# A nanobody against an Rrf2 family transcriptional regulator

A glutamate on a helix marks this site on the target, an Rrf2 family transcriptional regulator from Actinomycetota. Nearby, another helix presents leucine and valine among charged side chains. All structures and effects described here come from computation, and none has been measured in an experiment.

Target sequence: MDLTLSRRGDYVVRAAIGLAAAWDGNGAYRKIREVAEEMRLPASYTPQLLGILAKAGLAEAKAGRGGGYRLTRHPEEISLLEVIEAAEGDLVSRRCPLRGGPCRWDDVCALHPTWSRASEAIRAILAGTSLLEVARVDRHLDEGGTIPLPPTGHRRTSHRHGRRRSRGLAAS

Starting nanobody: QVQLQESGGGLVQAGGSLRLSCAASGSISNINAMTWYRQAPGKQREWVATMYSTGLTDYASSVEGRFTLSRDNAKNTVYLQMNSLKPEDTAVYYCNLREGAVRYWGQGTQVTVSS

Backbone model:
Amino acid sequence: MDLTLSRRGDYVVRAAIGLAAAWDGNGAYRKIREVAEEMRLPASYTPQLLGILAKAGLAEAKAGRGGGYRLTRHPEEISLLEVIEAAEGDLVSRRCPLRGGPCRWDDVCALHPTWSRASEAIRAILAGTSLLEVARVDRHLDEGGTIPLPPTGHRRTSHRHGRRRSRGLAAS
Amino acid sequence: QVQLQESGGGLVQAGGSLRLSCAASGSISNINAMTWYRQAPGKQREWVATMYSTGLTDYASSVEGRFTLSRDNAKNTVYLQMNSLKPEDTAVYYCNLREGAVRYWGQGTQVTVSS
Repeated sequence: MDLTLSRRGDYVVRAAIGLAAAWDGNGAYRKIREVAEEMRLPASYTPQLLGILAKAGLAEAKAGRGGGYRLTRHPEEISLLEVIEAAEGDLVSRRCPLRGGPCRWDDVCALHPTWSRASEAIRAILAGTSLLEVARVDRHLDEGGTIPLPPTGHRRTSHRHGRRRSRGLAAS
Repeated sequence: QVQLQESGGGLVQAGGSLRLSCAASGSISNINAMTWYRQAPGKQREWVATMYSTGLTDYASSVEGRFTLSRDNAKNTVYLQMNSLKPEDTAVYYCNLREGAVRYWGQGTQVTVSS
């Protein structure tokens, strides 16, 4: 069993962090290109990623000069679970873990009570994490900070890193 | 159920300071975040500052550098130290606690800053 996001899920979460990081107290709109550059997203794919957030009611678009995308709520009011499920659908299948086939006792099995608790625990942890918190951790790491959890083992990018712009005297 | 009680509000002259407290009680298993909001008469509720379980903090740009969060884990209490207060800081200040998907709200405490 491998609890991982799809590539689309990864990119949608990055796009959401980009919108949260630019929150300036008034919810200013952000250009698609700016989000793509800051979050290292494929430029041609970024409109679709932001569209996924918009379809889920997490972002909204404005056309024309001064337009772009913004979150529909303050990022402290948006959960990480909401963002993930916008991209992935239900994070954990409601089907039986025994390969999704028919249950031996209709719609239940011996694993059902424990599996249901595990599924709810995953959802609860992600629902308890705000997008603001994820964006704050992202900024902390970008500033050279560390986190007290084991690293994922992902290889570092071999490409030259684009400069991340910090907000001037504005607070996060 | 979790109960939140704000305290420390009052009347203060511009340039002055106040310290708000938000004490949480009841069946508390895991605090994800404690947040201060404020609402002035006729305005929408405004996010002020958040402290995460990690100890990281975030502040609205309007209060950055003037307001400071701190906590006392033994008392399940978060404090908002408000310095260099301005008349525009006048509002009812609400504490919010996030535990999983559930948000708990306090009753609010009035802060009035006179010129």

Numbering runs sequentially along each chain, without an antibody scheme. The glutamate is target E76, initially met by binder T35, R98 and R103. The binder's CDR2 lies along target L132, E133, R136, V137 and R139. Each mutant is made from, and compared with, the best design so far, called the template.

## 1. R to Y at position 98

Binder R98, in CDR3, forms a salt bridge with target E76. What tyrosine produces here is weaker predicted binding. The mutant cannot be placed reliably on the target, but losing a positive charge beside the glutamate is a likely cause.

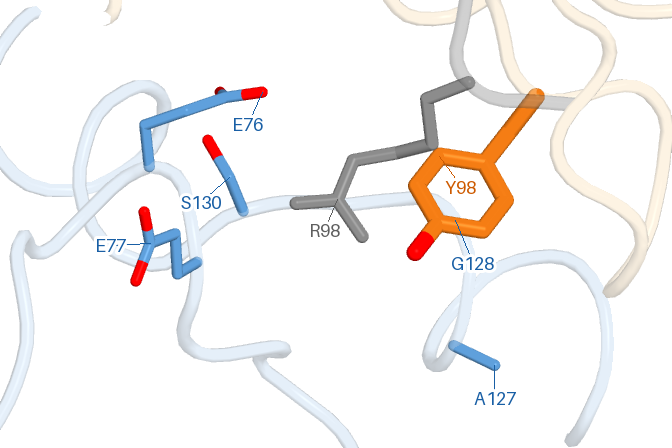
R to Y at position 98 near target E76, E77, A127, G128 and S130, with the old side chain gray, the new one orange and target residues blue. Each close-up shows one of several predicted models, with close polar atoms joined by dashes; the text follows the consensus of the predictions, so the two can differ.

## 2. A to D at position 33

Binder A33, in CDR1, only grazes target E76. Predicted binding after the replacement: sharply reduced. No dependable model of the complex emerges. Aspartate would bring a carboxylate close to the target's own, so repulsion is plausible.

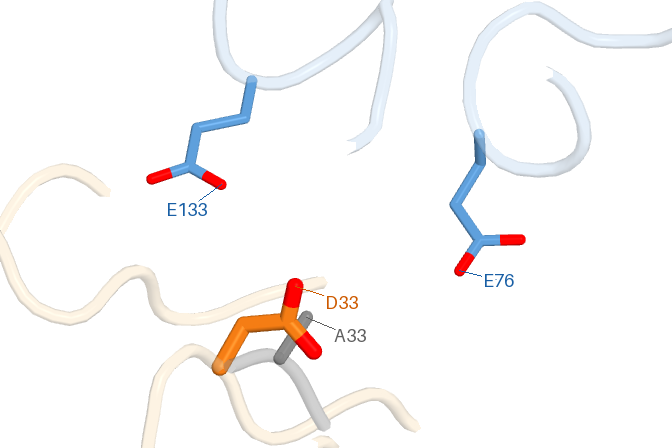
A to D at position 33, with target E76 and E133.

## 3. T to W at position 50

Binder T50, in CDR2, makes slight contact with target E76 and L132. When tryptophan takes its place, binding is expected to weaken. The bound arrangement is uncertain, perhaps because the indole needs more room than this spot offers.

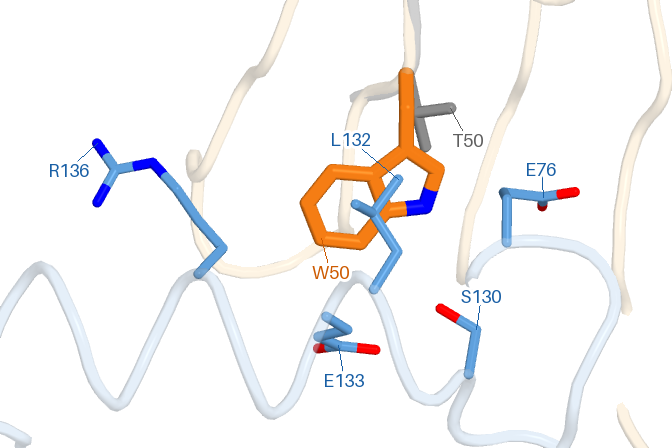
T to W at position 50, overlaid on the template's pose, with target E76, S130, L132, E133 and R136.

## 4. T to V at position 54

Binder T54, in CDR2, brushes target E133. What valine produces is much weaker predicted binding, with no trustworthy pose. Valine keeps threonine's shape but swaps its hydroxyl for a methyl, which suggests that polarity matters here.

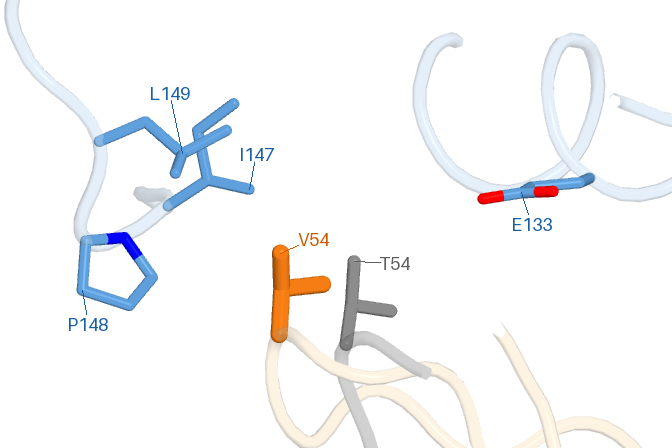
T to V at position 54, with target E133, I147, P148 and L149.

## 5. T to A at position 54

The same binder threonine, at the fringe of target E133, now becomes alanine. Computed binding after the replacement: reduced. The model leaves the new contacts unresolved. Alanine also lacks a polar group, and may cost less than valine because it puts less nonpolar surface near a charge.

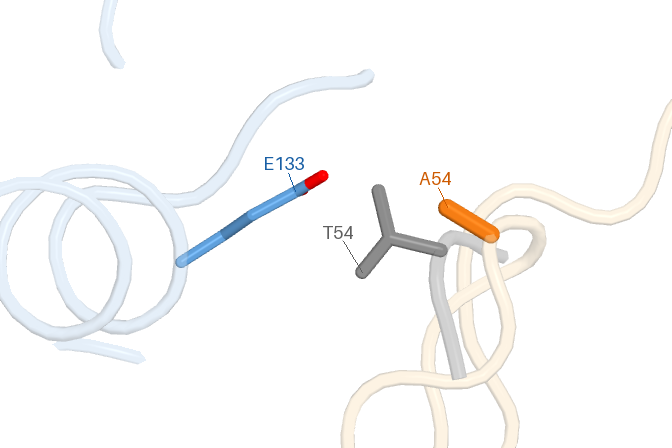
T to A at position 54, with target E133.

## 6. Y to N at position 52

Binder Y52, in CDR2, rests against target L132, E133 and R136. With asparagine in its place, predicted binding persists about unchanged, and the template stays.

Binder N52 holds no steady contact, and the nanobody shifts. Binder Y37 gains a hydrogen bond to target E77, and binder T50 settles against target L132. Meanwhile, binder T35 loses its hydrogen bond to target E76, and binder W47 leaves target L132. The gains may roughly offset the losses.

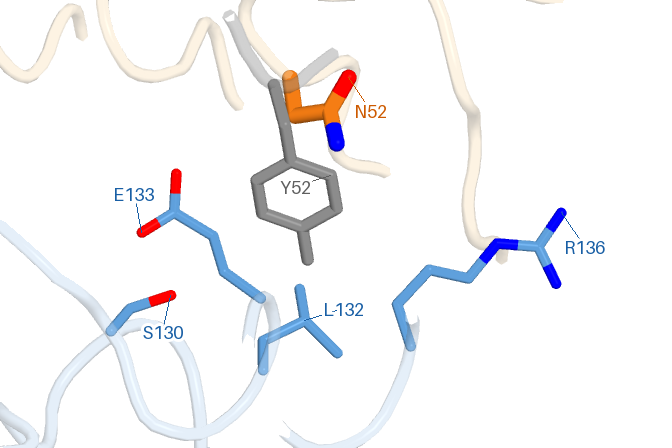
Y to N at position 52, with target S130, L132, E133 and R136.

## 7. G to V at position 100

Binder G100, in CDR3, skims target A124, A127 and G128. The replacement produces weaker binding in the prediction. With no reliable structure to inspect, one possibility is that valine, which branches right beside the backbone, strains or crowds the loop.

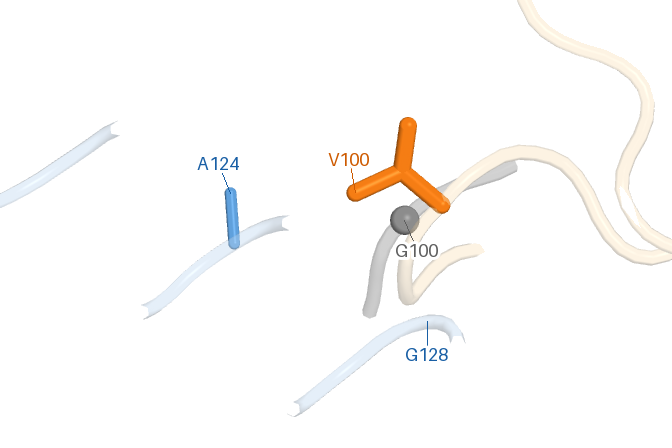
G to V at position 100, with target A124 and G128.

## 8. N to Q at position 32

Binder N32, in CDR1, lies against target G128. Modelled binding after the replacement: essentially unchanged, so asparagine stays.

The longer glutamine still meets target G128, and also packs against target I125 and hydrogen bonds to its backbone. A backbone hydrogen bond appears between binder G100 and target G128. These added contacts do not explain the level result.

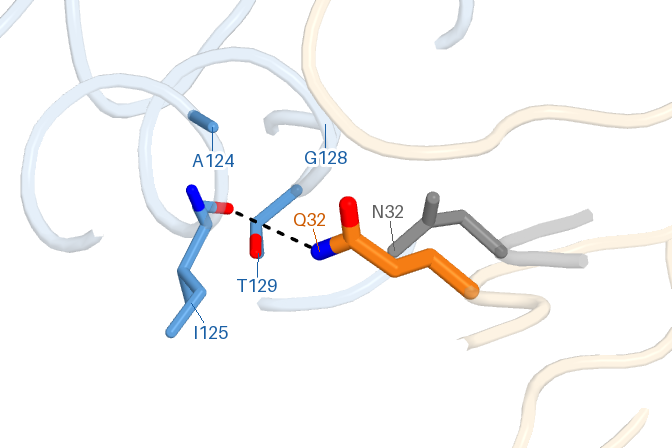
N to Q at position 32, with target A124, I125, G128 and T129.

## 9. G to Y at position 100

Binder G100, in faint contact with target A124, A127 and G128, now becomes tyrosine. When this replacement is applied, binding is predicted to strengthen, and the mutant becomes the template.

Binder Y100 lies against target A124 and I125. Tyrosine branches farther from the backbone than valine, and its ring probably reaches a nonpolar patch on the helix that the smaller residues cannot cover.

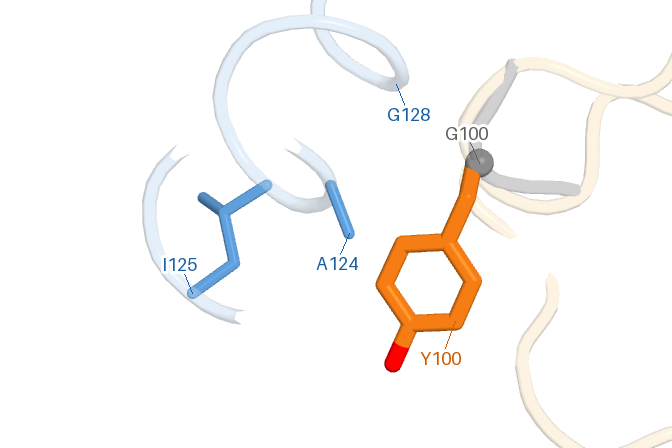
G to Y at position 100, with target A124, I125 and G128.

## 10. L to T at position 56

In the new template, binder L56 of CDR2 sits against target V137 and H140. What threonine produces is much the same predicted binding, and leucine is retained.

Binder T56 leans on target R136 instead. Binder Y52 loses its packing with target L132 and R136, and binder T57 its backbone hydrogen bond to that arginine. Why these losses cost so little is unclear.

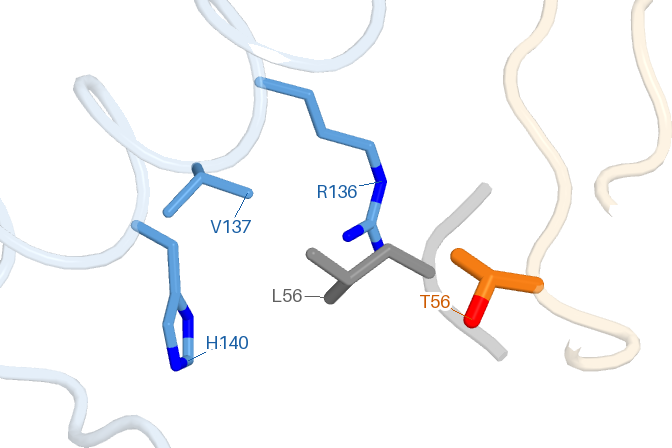
L to T at position 56, with target R136, V137 and H140.

## 11. N to Y at position 32

Binder N32 still rests on target G128. Predicted binding after the replacement: greatly reduced. The model finds no convincing placement. Since glutamine is tolerated, the likely trouble is fitting a bulky, rigid ring so close to the target's backbone.

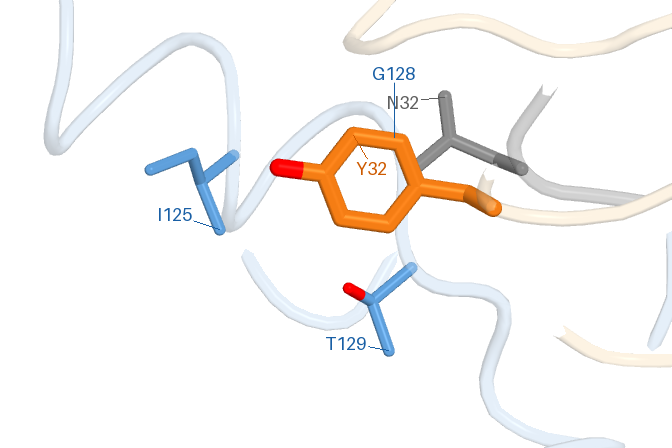
N to Y at position 32, with target I125, G128 and T129.

## 12. T to N at position 54

Binder T54 has only marginal contact with target E133. When asparagine replaces it, binding is expected to strengthen. The template now carries N54 along with Y100.

Binder N54 merely grazes target E133 and V137, while binder L56 gains packing against target R136. Taken with valine and alanine, this suggests that the position prefers a polar side chain, which may help by settling CDR2 against the helix.

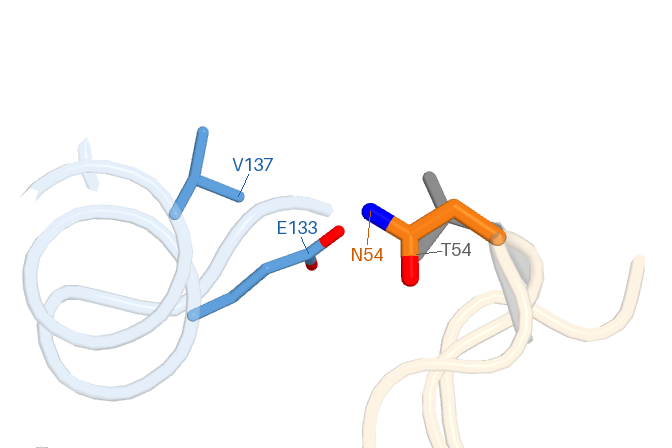
T to N at position 54, with target E133 and V137.

## 13. N to D at position 30

Binder N30, in CDR1, has no lasting contact with the target. What aspartate produces is weaker computed binding. It has no lasting contact either, so the contacts offer no explanation, though a longer-range effect of the charge is possible.

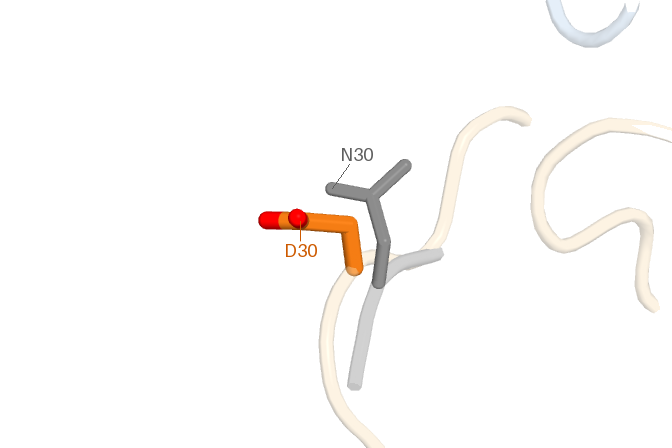
N to D at position 30, with no target residue near enough to draw.

## 14. Y to F at position 52

Binder Y52 lies across target L132, E133 and R136, and in this template it hydrogen bonds to the backbone of target E133. Predicted binding after the replacement: greatly improved. F52 joins N54 and Y100 in the template.

The ring keeps its packing partners without the hydrogen bond. Around target E76, binder T35 gains packing, binder R98 recovers a salt bridge missing from the previous template, and binder R103 loses its hydrogen bond to the backbone. The hydroxyl may have been costly to bury or may have held the ring awkwardly. Phenylalanine sheds it while keeping the ring, whereas asparagine gives up both.

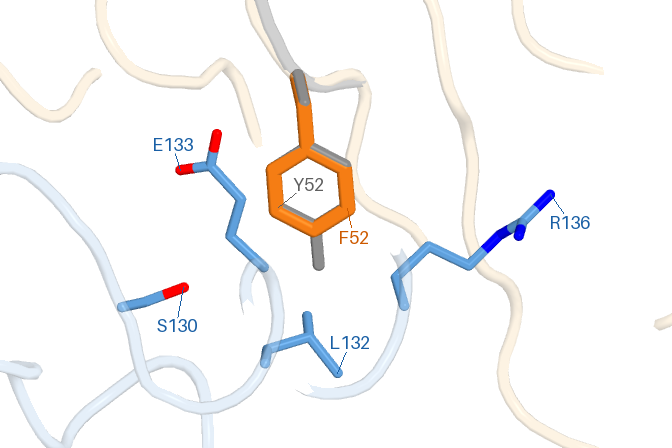
Y to F at position 52, with target S130, L132, E133 and R136.

## 15. D to P at position 58

Binder D58, in CDR2, sits against target R136 and forms a salt bridge with target R139. When proline is introduced, modelled binding weakens.

Binder P58 touches target L132 and R136, but the salt bridge is gone. Binder R45 pairs with target E77. Target E76 gains contact with binder F52 but loses packing with binder T35 and W47, as well as a hydrogen bond from binder Y37. The missing charge pair and this rearrangement probably outweigh the gains.

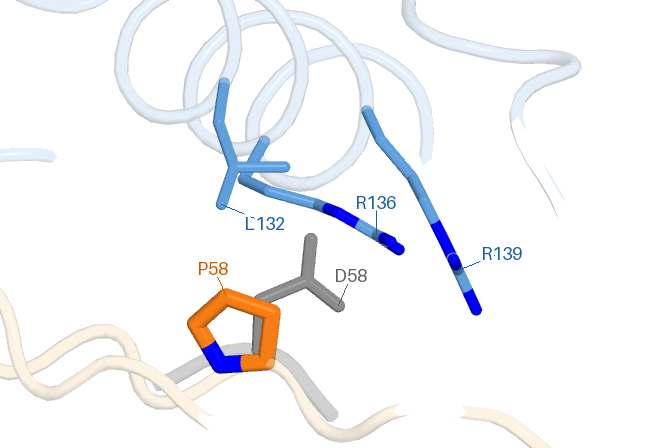
D to P at position 58, with target L132, R136 and R139.

## 16. T to F at position 50

Binder T50 remains in light contact with target E76 and L132. What phenylalanine produces is far weaker predicted binding, with no well-defined complex. As with tryptophan, an aromatic ring seems too large for the space.

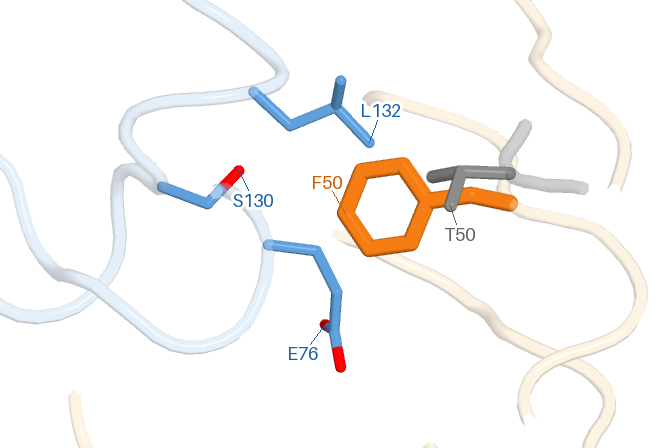
T to F at position 50, with target E76, S130 and L132.

## The resulting design

The best design is mutant 14, which combines Y to F at position 52, T to N at position 54 and G to Y at position 100. It is predicted to bind far better than the starting nanobody, and its interface is modelled with confidence.

Final sequence: QVQLQESGGGLVQAGGSLRLSCAASGSISNINAMTWYRQAPGKQREWVATMFSNGLTDYASSVEGRFTLSRDNAKNTVYLQMNSLKPEDTAVYYCNLREYAVRYWGQGTQVTVSS

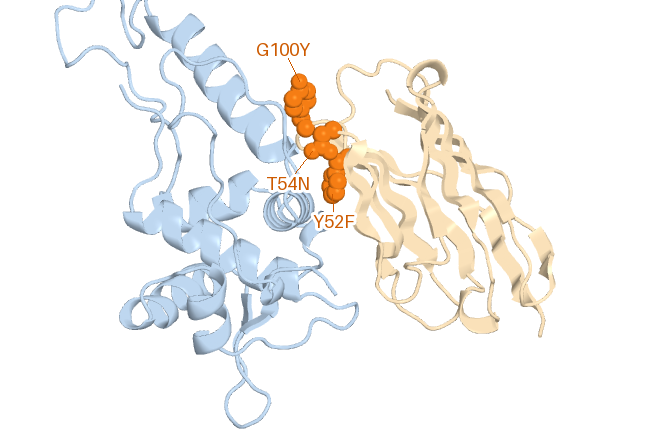
The final complex, with the target pale blue, the binder pale orange and side chains that differ from the start as orange spheres.

## What this target wants from a binder

The predictions favor complementary charges: binder R98 and R103 facing target E76, and binder D58 facing target R139. Binder T35, Y37 and W47 further enclose the glutamate, with Y37 supplying a hydrogen bond.

They also favor aromatic rings in particular places. Phenylalanine suits binder position 52, against target L132, E133 and R136, and tyrosine suits binder position 100, over target A124 and I125. Neutral amides suit binder position 32, where asparagine and glutamine fare alike, and position 54, where asparagine does best. Binder position 56 accepts leucine or threonine.

The binder changes they disfavor are large rings at 32 or 50, negative charge at 30 or 33, valine or alanine at 54, valine at 100, and trading the charged residues at 58 and 98 for proline and tyrosine, respectively.